# Designing a minibinder for a response regulatory domain

The target is a response regulatory domain-containing protein from Desulfobacterales.

Target sequence: MKKVLVVDDDPDITLLVKTKLEKTGRYTVIFTNAGADTLRLAGSEKPDLILCDIDMPDKFGGDVARELGEDEDTRDIPVLFFSSLVSPGDIRDGMVGGRQMVSKSSAPEELIQRIDGMLA

Starting binder: SSLSRRARAEANDPISLPEARRRKRELARRLSLKELLVYVANLPKGYRLKRAIVDYIKEQRRRQ

The predicted pose of the binder on its target:
């Protein structure tokens, strides 16, 4: 069973995503509501994927992703951004500006399909 | 707390809030919302500037 770390300052989002992913029977979900805790949790919990918001009050998701990529213990963990800042029309081949991304305005099935595809 | 962590991020930022707002206006004149999003998602520096850009993106999307 694969482990997903969900990073989003909105506790409604982390609860919703945890519920949806665990209902599939394919994922165990851990989460944090503080972007600054992400590197520590990634190192200790060793998730198979990190689902990360961009706009968090303590740390932008881009900074989180950079820190993960600079640390040898976490640099191989794929990061998928899940953000209300992006519309589906901004995304091309699952990407915006070289970052894997899914819009929070997309259907919930799109998020699950993207995570399934990244962990296949 | 989130207010304490935000205050630390702002204290480490080399530019003032008025300067960040001015730079955001200049970027918004030249760049589309998608280009501004790429800027925020990929550039780790300048908390105040990135905050100004994010707030601008949110405002523009609310007008839709």
């Amino acid at each position: 069973m694969k482990k997903v770390l969900v990073v989003d300052d909105d506790p409604d989002i982390t609860l919703l995503v945890k519920t949806k992913l665990e209902k599939t029977g394919r994922y165990t979900v851990i989460f944090t509501n503080a972007g600054a805790d992400t590197l520590r949790l990634a190192g200790s919990e060793k998730p198979d994927l990190i689902l990360c918001d961009i706009d968090m009050p303590d740390k932008f998701g881009g900074d989180v992703a950079r820190e993960l990529g600079e640390d040898e213990d976490t640099r191989d963990i794929p990061v998928l951004f899940f953000s209300s800042l992006v519309s589906p029309g901004d995304i091309r081949d699952g990407m915006v500006g070289g970052r894997q991304m899914v819009s929070k305005s997309s259907a919930p099935e799109e998020l699950i399909q993207r995570i399934d595809g990244m962990l296949a | 707390s989130s207010l304490s962590r935000r205050a630390r991020a702002e204290a480490n930022d080399p530019i003032s809030l008025p300067e960040a707002r001015r730079r955001k206006r200049e970027l918004a004149r030249r760049l589309s919302l998608k280009e501004l999003l790429v800027y925020v998602a990929n550039l780790p520096k300048g908390y105040r500037l990135k905050r100004a850009i994010v707030d601008y993106i949110k405002e523009q999307r609310r007008r839709q």

All structures and binding changes described here are computational predictions, not measurements.

## Helix 1, helix 4 and the loop after helix 3

Engineered into the starting binder, S2→R and K45→G greatly tighten predicted binding. In helix 1, S2 rests against target P57; arginine keeps that contact and adds salt bridges to target D9 and D55. In the loop, K45 only grazes target D63, and glycine has no lasting contact. Binder R5, A9 and Y47 also gain contacts. Neither mutation can be credited alone, and both enter the parent, the best design so far, on which each new variant is built.

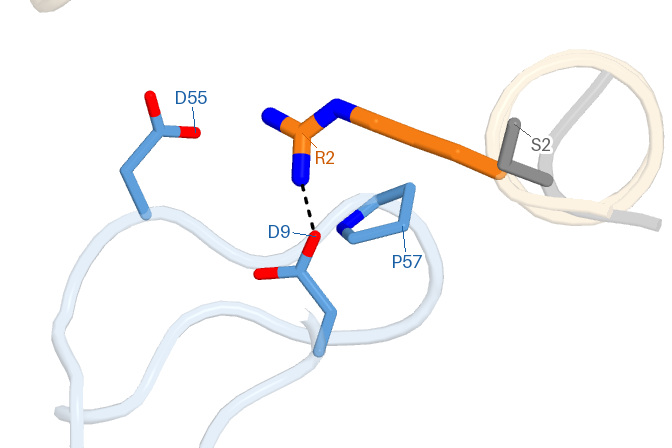
S2→R near target D9, D55 and P57, with the old binder overlaid on the new pose (old side chain gray, new orange, target residues blue). The close-ups each come from a single predicted structure, whose polar contacts are dashed; only those that persist from model to model count as bonds in the text.

The complex bearing V54→E is likely far looser than the parent's. In helix 4, V54 lies against target D55, F60 and L85, whereas the variant cannot be placed reliably. A carboxylate probably fares badly between hydrophobic side chains and another acid, and valine stays.

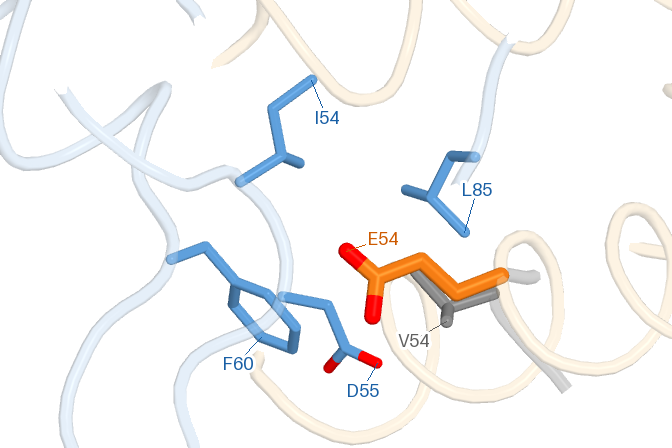
V54→E with target I54, D55, F60 and L85.

L43→I leaves the binder's predicted hold tighter and is carried forward. This loop residue brushes target D63 and R66 as leucine, and only D63 as isoleucine. Its own contacts do not explain the gain, but neighboring P44 now packs against target R66, so the branched side chain may help position the loop.

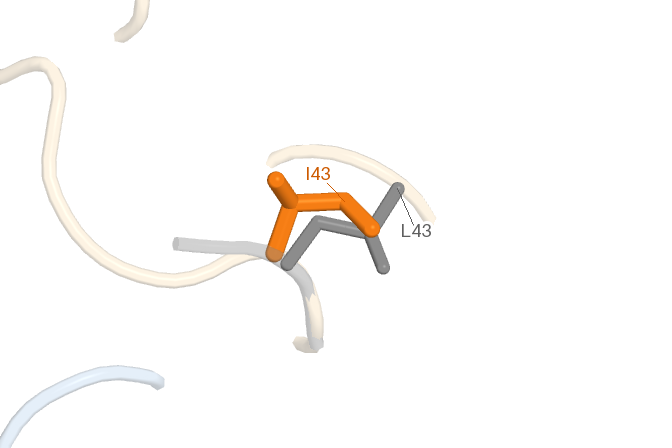
L43→I in the binder.

Together, R8→Y and K50→D are predicted to loosen binding sharply. R8 in helix 1 has no stable partner, while K50 in helix 4 lies on target F60 and pairs with target D63. The variant has no dependable binding mode and is dropped. Repulsion between aspartate and target D63 is plausible, though the mutations are not separated.

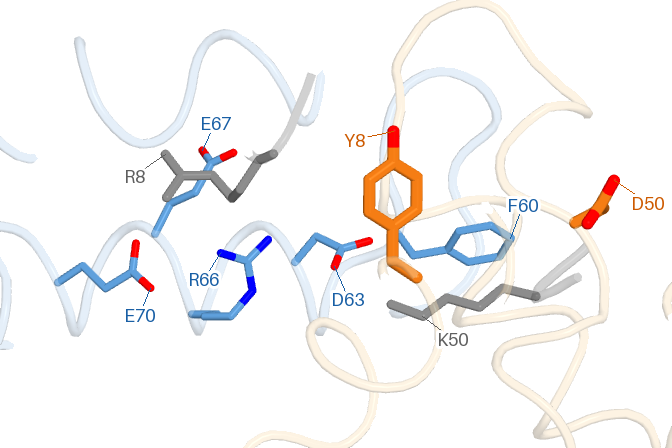
K50→D and R8→Y, overlaid on the earlier pose, with target F60, D63, R66, E67 and E70.

With R5→L and K50→Y, the complex is likely much looser than the parent's. Binder R5 makes no persistent contact in this parent, and the variant's placement is uncertain. Tyrosine cannot reproduce the salt bridge from K50 to target D63, which may explain the loss, although R5→L could contribute. Neither is kept.

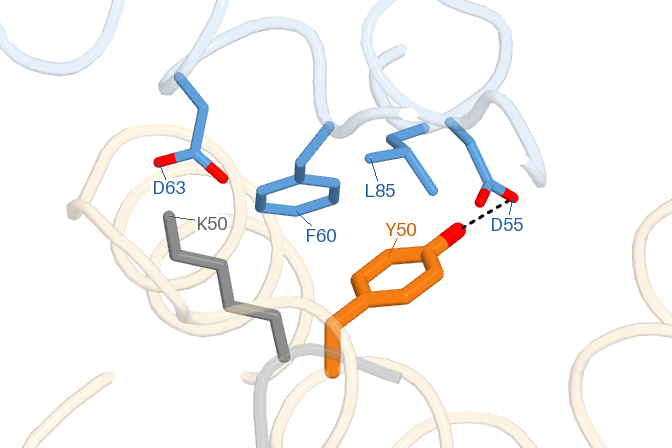
K50→Y with target D55, F60, D63 and L85.

P44→L leaves the modelled hold far looser. The loop proline sits against target R66, and with leucine no trustworthy pose emerges. Proline restricts the backbone and may thereby set the turn between helices 3 and 4. It is retained.

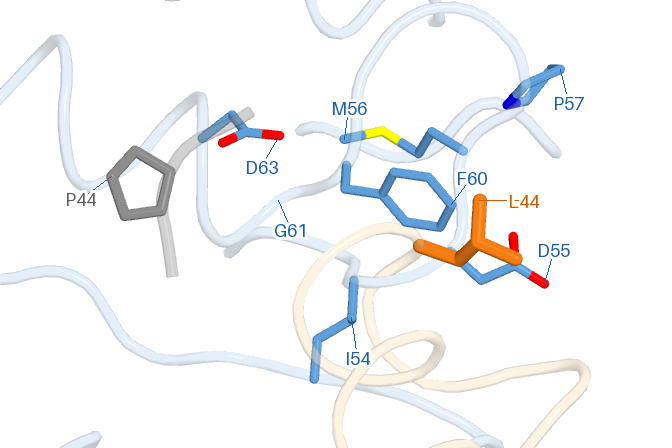
P44→L, overlaid on the earlier pose, with target residues including P57, F60 and D63.

## The helix 4 tip and target L85

Introduced into the parent, V40→T and R61→T greatly weaken predicted binding and are discarded. In helix 3, V40 packs against target F60, whereas the more polar threonine merely skims target G62. In helix 4, R61 hydrogen-bonds to the target L85 backbone and forms a salt bridge with target D90; threonine does neither. Binder K34 and V38 also lose touch with target V96. Either mutation could be responsible.

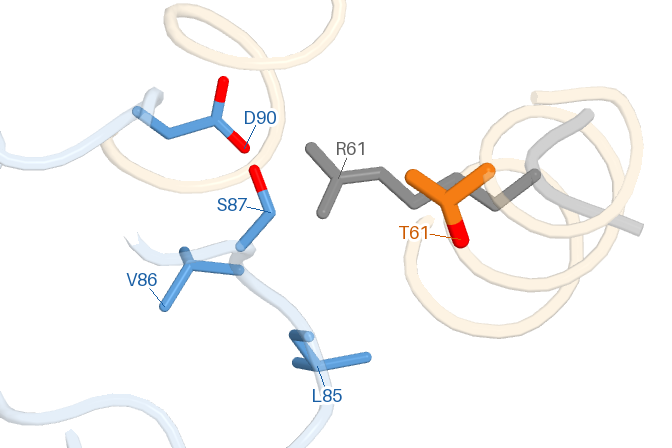
R61→T with target L85, V86, S87 and D90.

The complex bearing Q60→E is likely no different in strength from the parent's. Neither side chain at this helix 4 position engages the target steadily, so the added charge presumably has little to act on. The parent keeps Q60.

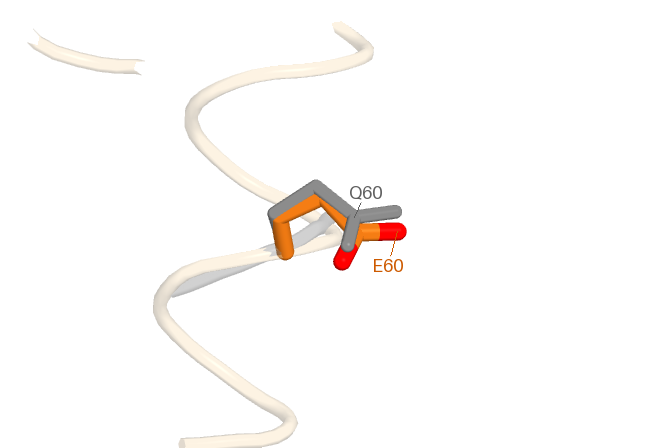
Q60→E in the binder.

I57→Y leaves the computed hold much weaker. In helix 4, I57 contacts target L85; tyrosine keeps this contact and adds a hydrogen bond to that residue's backbone. However, binder K34 loses its packing against target D90 and V96, and binder V38 also parts from V96. The bulky ring may displace helix 3, costing more than the new bond returns. Isoleucine stays.

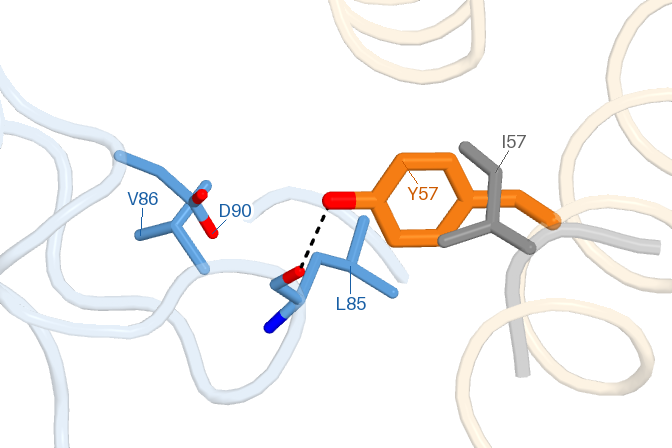
I57→Y with target L85, V86 and D90.

In the parent, R61→L is expected to preserve binding. Leucine trades the bonds to target L85 and D90 for nonpolar contact with L85, while binder K34 stops packing against D90. The salt bridge thus seems dispensable, and the earlier double-threonine loss may reflect V40→T or threonine's lack of compensating contact. R61 remains.

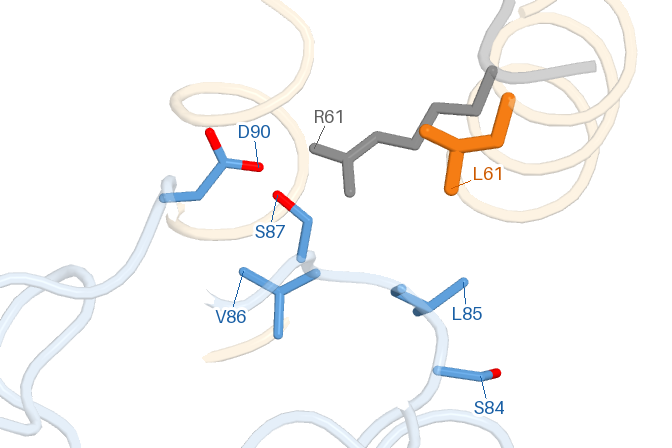
R61→L with target S84, L85, V86, S87 and D90.

## Helices 1 and 3 and their target surfaces

With R8→H, the complex is likely about as tight as the parent's. Neither arginine nor histidine makes a sustained target contact from this helix 1 site, which probably explains the tolerance. The mutation is not adopted.

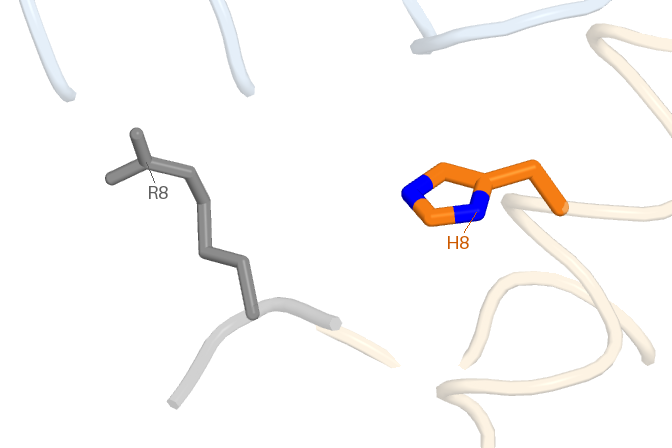
R8→H, with the old binder overlaid on the new pose.

A41→L leaves the predicted hold tighter, and this variant becomes the parent. In helix 3, A41 offers a backbone hydrogen bond to target R99. Leucine instead reaches target I54, F81, V96, R99 and M101. Filling this largely hydrophobic pocket apparently outweighs the contacts that binder K34 and V38 lose with target V96.

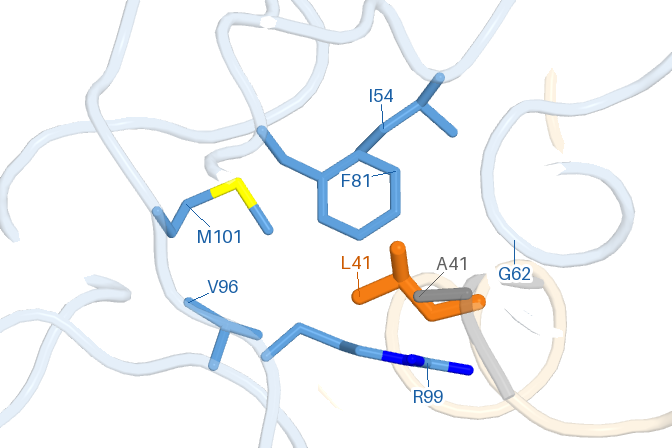
A41→L with target I54, G62, F81, V96, R99 and M101.

Built into this parent, R6→Y and K50→G severely loosen modelled binding and are set aside. In helix 1, R6 rests on target P57, but tyrosine only grazes P57 and D58. Glycine gives up the salt bridge to target D63 and nearly all contact with target F60. Binder R2 and R5 lose contacts too. Each K50 replacement accompanies a large loss, suggesting that lysine matters, although none is tested alone.

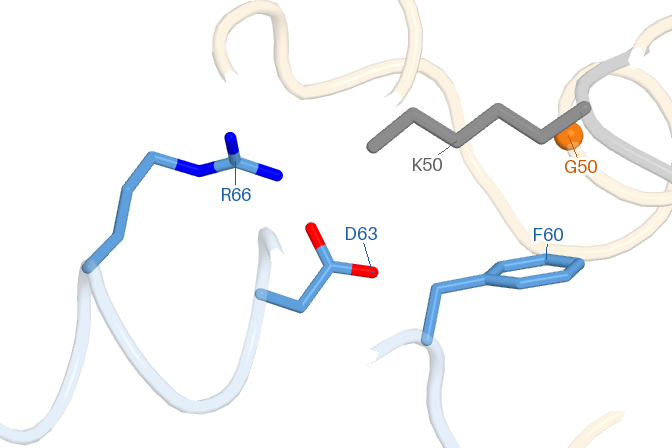
K50→G with target F60, D63 and R66.

The complex bearing L41→F is likely looser than the parent's. Phenylalanine still meets target I54, V96 and M101, but no longer F81 or R99. A rigid, flat ring probably fits this pocket less well than branched leucine, which is kept.

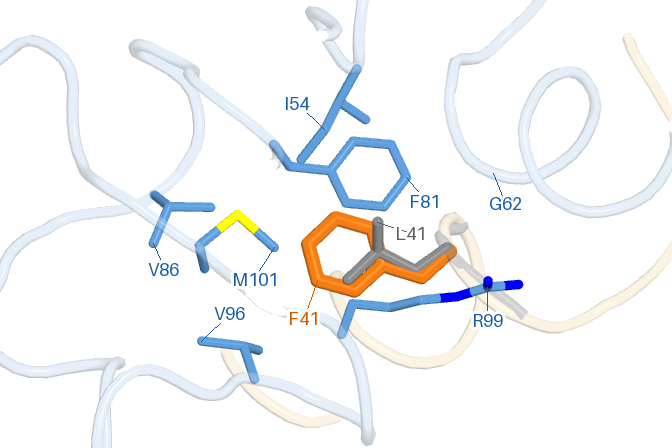
L41→F with target residues including I54, F81, V96, R99 and M101.

The reversion R2→S leaves the predicted hold about as it was. Serine loses the salt bridge to target D9 and scarcely reaches target P57, while binder R5 and A9 lose contacts with target N33 and D58, respectively. These interactions appear to add little here. The first variant's gain may therefore owe something to K45→G, though the background has since changed. The parent retains R2.

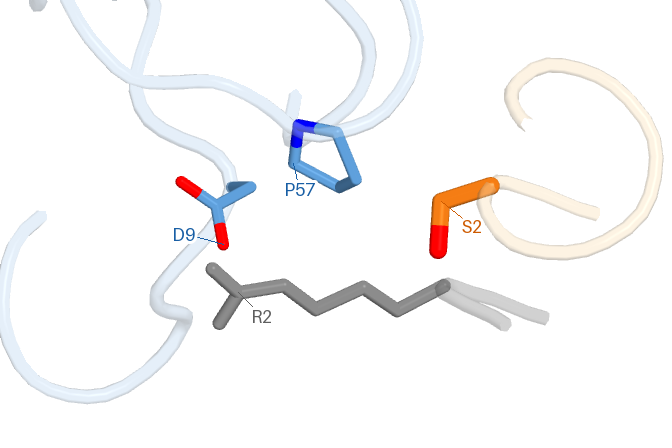
R2→S with target D9 and P57.

Combined in the parent, K34→R and L37→F are predicted to preserve binding. Both lie in helix 3. Arginine, like lysine, lies against target D90 and hydrogen-bonds to its backbone. Phenylalanine keeps leucine's contacts with target L85, V86 and V96 and adds I54 and M101. Binder I43 gains a backbone hydrogen bond to target R66, but binder N42 loses its bond to target R99. Gains and losses may cancel, and neither mutation is kept.

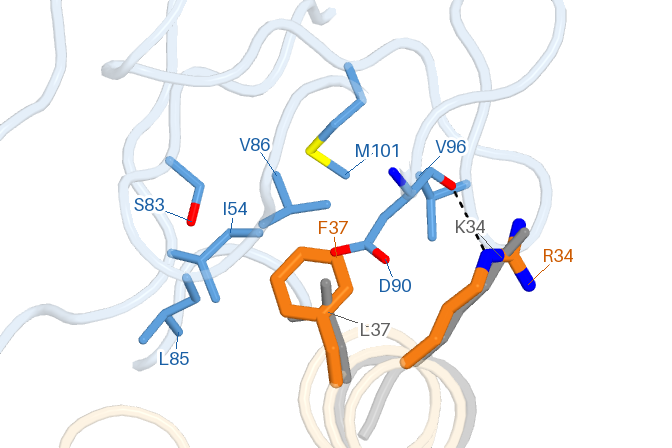
L37→F and K34→R with target residues including I54, L85, V86, D90, V96 and M101.

## The whole interface

The best design carries S2→R, A41→L, L43→I and K45→G, and is predicted to bind far more tightly than the starting binder, through a confidently modelled interface.

Final binder: SRLSRRARAEANDPISLPEARRRKRELARRLSLKELLVYVLNIPGGYRLKRAIVDYIKEQRRRQ

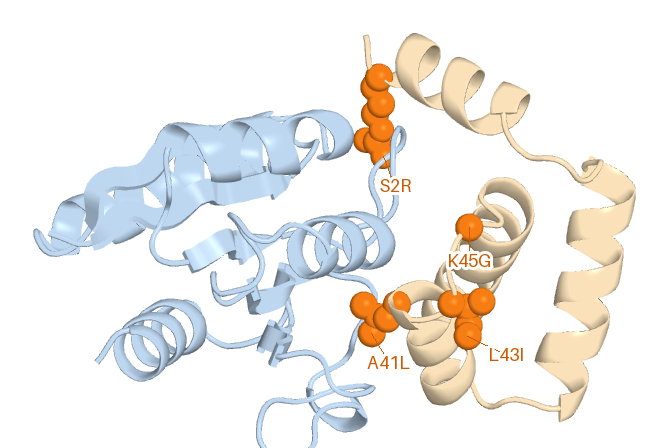
The final complex, with the target pale blue, the binder pale orange and side chains that differ from the start as orange spheres.

The predictions favor a fitted hydrophobic center bordered by complementary charges. At binder position 41, leucine suits the pocket around target I54, F81 and M101 better than alanine or phenylalanine. Aliphatic V54 and I57 on the binder cover target L85, with V54 also meeting target F60. Beside them, binder K50 pairs with target D63, and binder R51 and K58, never varied, pair with target D55. The favored binder loop has I43 and P44, and possibly G45.

The predictions argue against an acid at binder position 54, tyrosine at 57, leucine at 44 and threonines at both 40 and 61, and, less directly, against removing K50. They tolerate the single mutations tried at binder positions 2, 8, 60 and 61, as well as K34→R with L37→F. Fit at the center appears to count for more than extra contacts at the rim.